Tuning a minibinder against Archaeoglobus fulgidus AF_2370.1

The starting design is a helical minibinder of 66 residues that rests its second and third helices against a mostly helical face of its target, the UPF0147 protein AF_2370.1 from Archaeoglobus fulgidus. Every structure and outcome here is a computed prediction, untested by experiment.

Target sequence: MRSMAKKGLEEVLETLDRIIHDETVPRNVRRVASEIKEKLTTTDEVSLEAASAISVLEDISADPNLPMHVRTMIWNLTSQLERISVE

Starting design: MSEEIRRRFASVRRRLEELIRRYGPPRAELARKIQRELPFVAAVESEEAVRLGLGMLERMIARLEQ

Predicted structure:
């Protein structure tokens, strides 16, 4: 459980870094990813912060103007976050 | 397209229509926002990506149903 949660967090942080440094991703999405990364690395309650991050990402994914590849990146990221949010 | 995916789209569409029909503006508006995302998930060519998109919509819907 703890080992899988730490591995899951590392996977999430890696995906966030890819988004943050990808200039094809809109600036507002890159900024949100950076904020999520900062919160996940400074929190004492990773599962709660992961749930908060999912909510924010779901709101962003509703934007009809997002490029399709960005949508699929967000869908993948929310799937990764769900696994560490537990409940 | 697999039968599993077809059934999940039909289920998602039906659940959203029910939420919109039965509830007032706050919940109905949230359901409409999810409903507008369906075409984008349906447009993806990869079944793996479609399942990720469906998973997200299904979680959002489940929260509205509670």

The target's Trp75 sits in the middle of the interface, surrounded by binder residues Val41, Val44, Leu52 and Met56. To one side, the binder's Phe40 covers the target's Pro64, Met68 and Arg71. Two arginines on the binder's third helix add salt bridges, Arg59 to the target's Glu82 and Arg63 to its Glu58.

Each round makes one or two changes to the best binder so far, called the reference, and is judged against it. The starting design is the first reference.

Round 1. The changes p.Glu37His and p.Val41Phe put rings on the binder's second helix, where Glu37 hydrogen-bonds to the target's Ser61 and Val41 leans on its Trp75. The variant ranks far lower and is set aside. The model cannot place it reliably, so its contacts cannot be trusted. Phenylalanine may crowd the tryptophan, but the histidine could also be responsible.

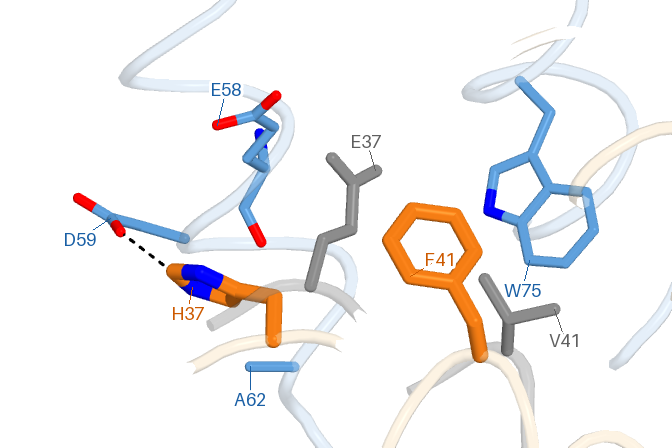
Binder changes p.Glu37His and p.Val41Phe near target Glu58, Asp59, Ala62 and Trp75, with the old binder laid onto the new pose, old side chains gray, new ones orange and target residues blue. Each close-up shows one of several predicted models, with close polar atoms joined by dashes; the text counts only contacts that most of the models share.

Round 2. A single change, p.Ala49Leu, enlarges a third-helix residue that only grazes the target's Thr72 and Trp75. By the model, binding becomes much less likely, and alanine stays. No dependable pose emerges, which suggests that the space around this methyl group is too small for leucine. A light contact need not mean an empty pocket.

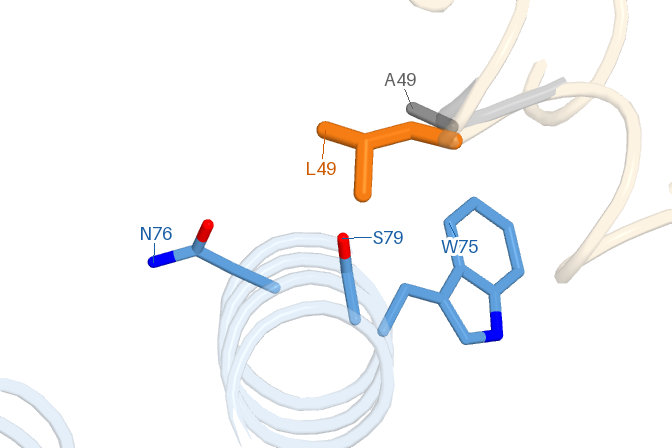
The p.Ala49Leu change with target Trp75, Asn76 and Ser79, the old binder overlaid on the new pose.

Round 3. Also on the third helix, p.Gly53Val comes with p.Met56His. Gly53 just brushes the target's Trp75, while Met56 lies against its Glu58, Ser61 and Trp75. The pair falls far below the reference, and its placement is uncertain. Valine may take up room the tryptophan needs, or histidine may be too polar and rigid to stand in for methionine.

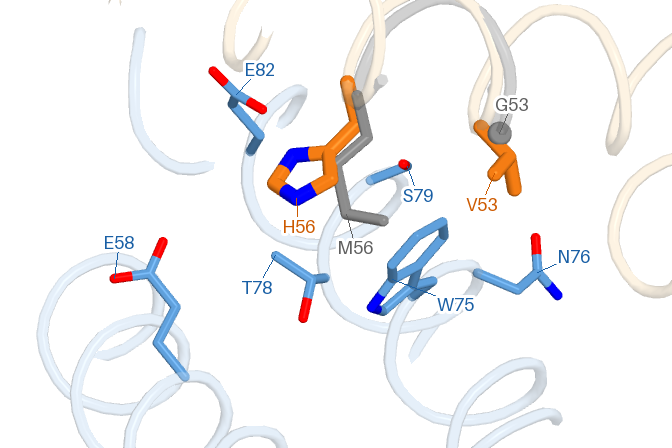
Overlay of the old binder on the new pose at p.Gly53Val and p.Met56His, with target Glu58, Trp75, Thr78 and Glu82.

Round 4. On its own, p.Glu37Met replaces the acidic side chain that touches and hydrogen-bonds to the target's Ser61. This design ranks higher and becomes the reference. Met37 gives up the hydrogen bond but lies against both Ser61 and Ala62, and the binder's Lys33 gains a salt bridge to the target's Asp59. A neutral, flexible side chain probably suits these small residues, and it removes a negative charge near the target's acidic Glu58 and Asp59.

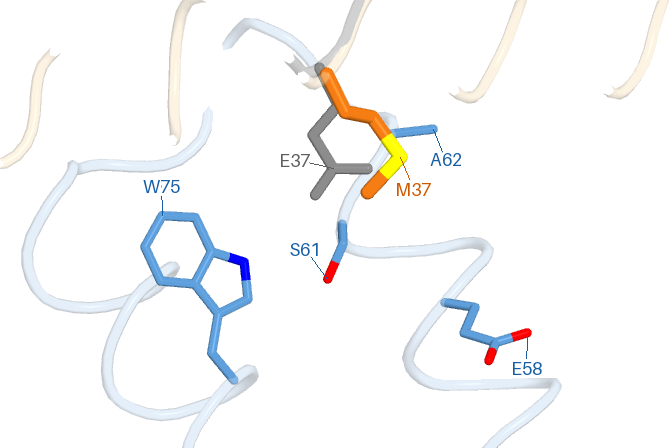
The p.Glu37Met change among target Glu58, Ser61, Ala62 and Trp75.

Round 5. Here p.Val41Ala trims a contact with the target's Trp75, and p.Met60Arg puts a positive charge on the third helix where methionine meets the target's Glu58. The result is far less likely to bind, by the model, and is dropped. With no reliable pose to inspect, lost cover over the tryptophan is a plausible cause, though the two effects cannot be separated.

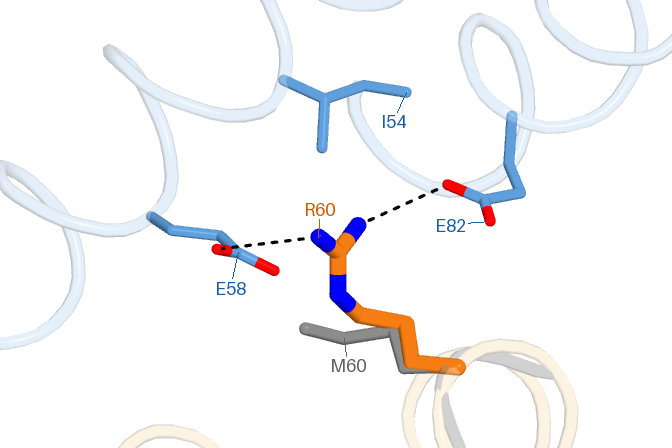
The p.Met60Arg change with target Ile54, Glu58 and Glu82, the old binder superimposed on the new pose.

Round 6. Now p.Met60Arg is paired with p.Met56Phe. In the reference, both methionines touch the target's Glu58, and Met56 also reaches its Ser61, Trp75 and Thr78. The variant ranks lower, so neither change is kept. Phe56 retains the same partners, and Arg60 touches Glu58 without forming a salt bridge. The binder's Arg59 gains a hydrogen bond to Thr78, but its Lys33 and Met37 lose the contacts described in round 4, a loss that may outweigh the gain.

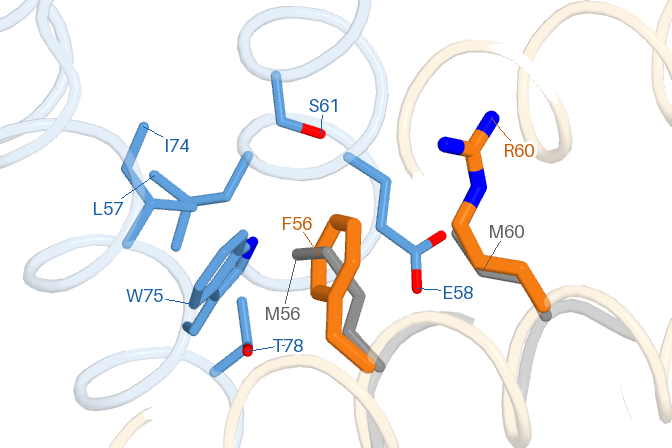
The changes p.Met56Phe and p.Met60Arg beside target Glu58, Ser61, Trp75 and Thr78.

Round 7. This round combines p.Met56Phe, at the same central site, with p.Phe40Asp, which replaces the second-helix ring covering the target's Pro64, Met68 and Arg71. The model finds binding less likely, and the reference stands. The binder shifts: Asp40 touches only Met68, and Phe56 lies on Arg71 and Trp75. The binder's Met37 moves from the target's Ser61 and Ala62 to Met68, and the Lys33 salt bridge breaks. New contacts with the target's Thr72 and Asn76 apparently do not compensate. The ring at position 40 may help hold the binder in register.

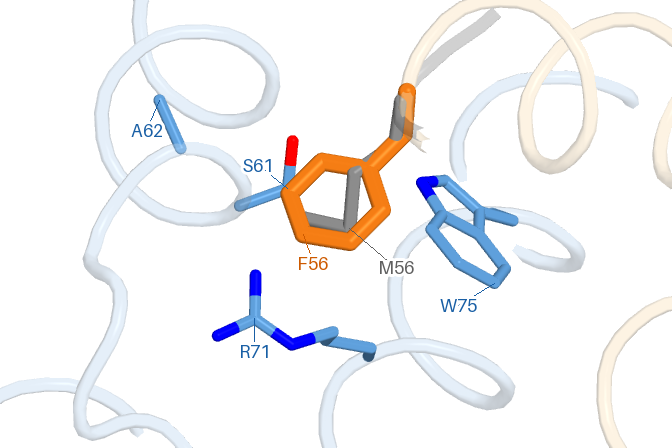
The p.Met56Phe change with target Ser61, Ala62, Arg71 and Trp75, the old binder laid onto the new pose.

Round 8. The changes are p.Ala49Phe, where alanine now rests on the target's Thr72, and p.Arg59Leu, where arginine pairs with its Glu82. Together they rank far lower and yield no trustworthy pose. Bulk at position 49 is again a suspect, although leucine also removes the charge needed for the salt bridge.

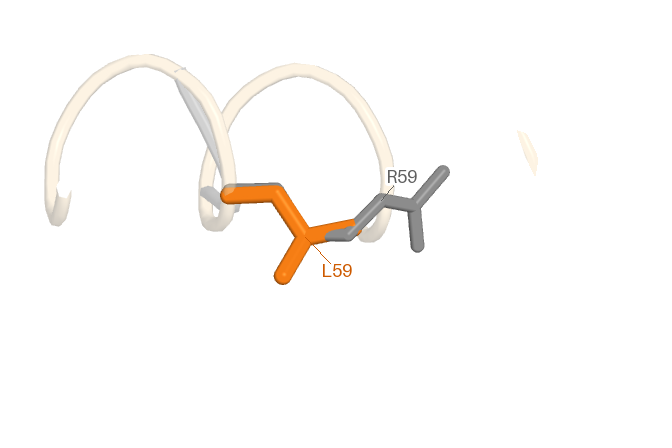
The p.Arg59Leu change, with the old binder overlaid on the new pose and no target residue near enough to draw.

Round 9. With p.Phe40Glu and p.Met56Ser, polar side chains replace the ring over the target's Pro64, Met68 and Arg71 and the methionine beside its Trp75. Binding is much less likely, by the model, which finds no convincing arrangement. Giving up two hydrophobic side chains probably leaves too little nonpolar surface to bury.

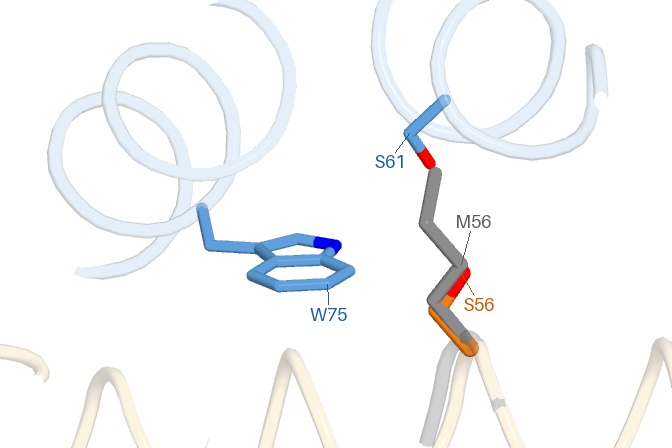
The p.Met56Ser change with target Ser61 and Trp75, the old binder superimposed on the new pose.

Round 10. Next, p.Ala49Leu joins p.Met56Glu, altering the contact with the target's Thr72 and those with its Glu58, Ser61, Trp75 and Thr78. The design ranks far below the reference and cannot be positioned with confidence. Leucine alone is damaging in round 2, so any further cost from placing an acid near Glu58 remains a guess.

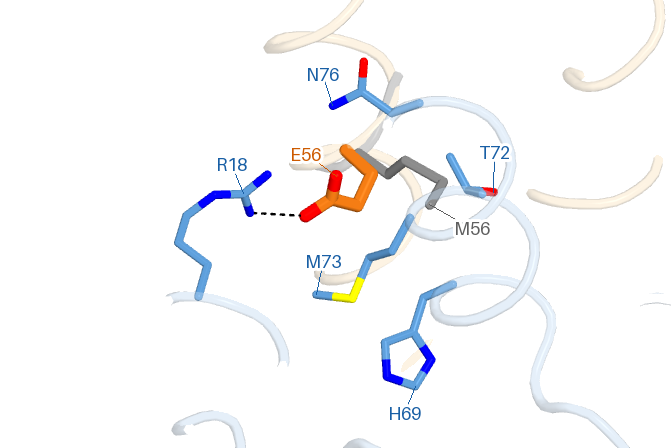
Overlay of the old binder on the new pose at p.Met56Glu, with target Arg18, His69, Thr72, Met73 and Asn76.

Round 11. The lone change p.Phe40Lys trades the ring on the target's Pro64, Met68 and Arg71 for a flexible, positive side chain. The ranking drops sharply, and phenylalanine stays. The pose is unreliable, but this patch seems to prefer a ring, since the variants with negative residues here also rank lower. Repulsion from Arg71 may add to the cost of lysine.

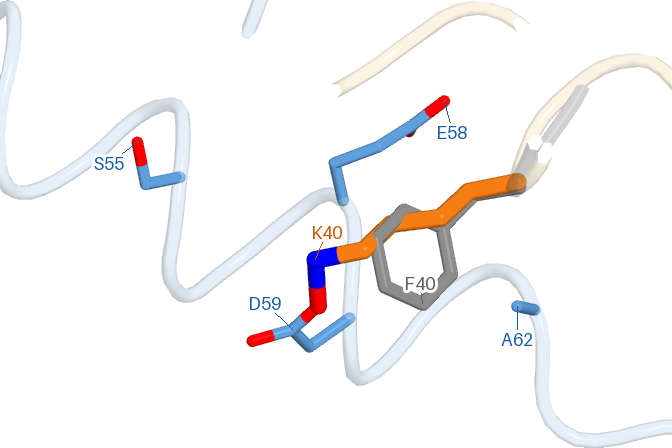
The p.Phe40Lys change with target Ser55, Glu58, Asp59 and Ala62, the old binder laid onto the new pose.

Round 12. The changes p.Gly24Pro, in a binder loop, and p.Leu30Glu, on the second helix, replace residues with no consistent target contact. The variant is more likely to bind, by the model, and takes over as the reference. Neither new residue holds a steady contact, so the contacts do not explain the gain. Proline might stiffen the loop, or glutamate might suit an exposed position.

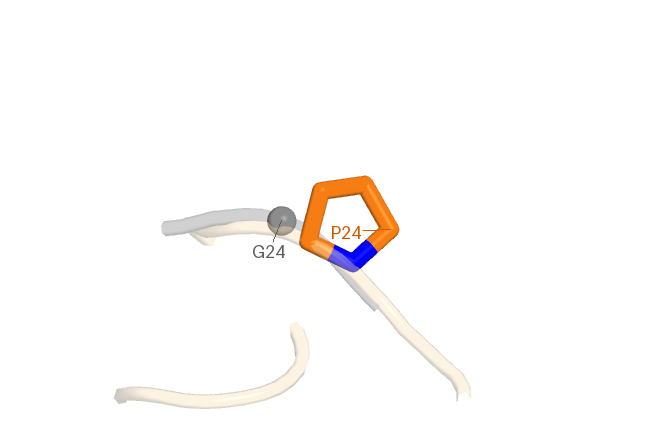
The p.Gly24Pro change, with no target residue close enough to show.

Round 13. Two side chains on the target's Trp75 grow through p.Val41Ile and p.Met56Phe; Met56 also touches its Glu58 and Ser61. The ranking is essentially unchanged, and the reference is retained. Ile41 stays on Trp75, and Phe56 adds the target's Ile74 and Thr78. However, the binder's Lys33 lets go of the target's Asp59 and Ala62, and its Val44 leaves Met68, so gains and losses may cancel.

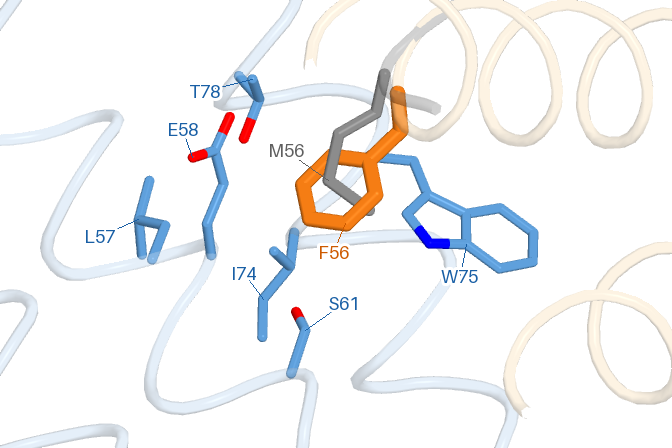
The p.Met56Phe change among target Glu58, Ser61, Ile74, Trp75 and Thr78.

Round 14. Neighbors on the second helix change through p.Pro39Lys and p.Phe40Tyr. Pro39 has no lasting target contact, while Phe40 covers the target's Pro64, Met68 and Arg71. The pair ranks slightly higher and is kept. Tyr40 holds Pro64 and Arg71 but no longer Met68, and Lys39 finds no regular partner. Removing proline may steady the helix while tyrosine preserves the ring, but neither can take sole credit.

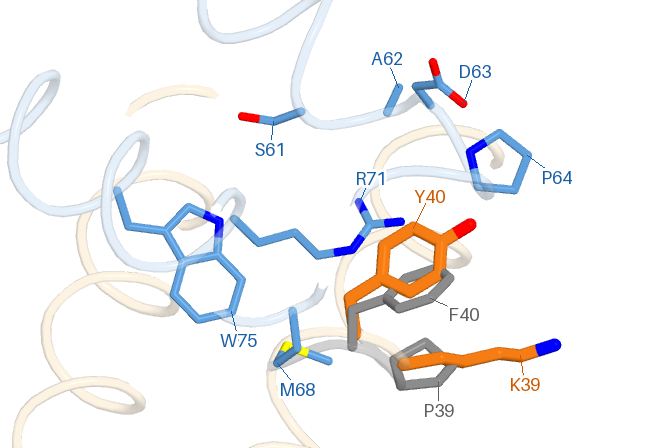
The changes p.Pro39Lys and p.Phe40Tyr, with target residues including Pro64, Met68, Arg71 and Trp75.

The best design overall is that of round 14, carrying p.Gly24Pro, p.Leu30Glu, p.Glu37Met, p.Pro39Lys and p.Phe40Tyr. It ranks far higher than the start, and its interface is predicted with confidence.

Final design: MSEEIRRRFASVRRRLEELIRRYPPPRAEEARKIQRMLKYVAAVESEEAVRLGLGMLERMIARLEQ

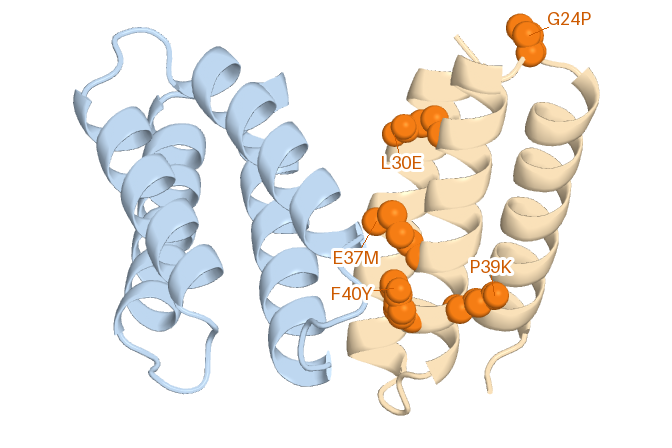
The whole final complex, with the target pale blue, the binder pale orange and side chains that differ from the start as orange spheres.

The predictions favor a binder that surrounds the target's Trp75 with nonpolar side chains at positions 41, 44, 52 and 56. Methionine serves at 56, and no variant with phenylalanine there ranks higher. They also favor an aromatic ring at 40 against the target's Pro64 and Arg71, and methionine over glutamate at 37 against its Ser61 and Ala62. Around this core, the binder's positive Lys33, Arg59 and Arg63 pair with the target's Asp59, Glu82 and Glu58, respectively. The clearest things to avoid are bulk at binder position 49 and lysine at 40. Acids at 40, polar residues at 56, a larger residue at 53 and marked size changes at 41 also look unfavorable, though that evidence comes only from paired changes.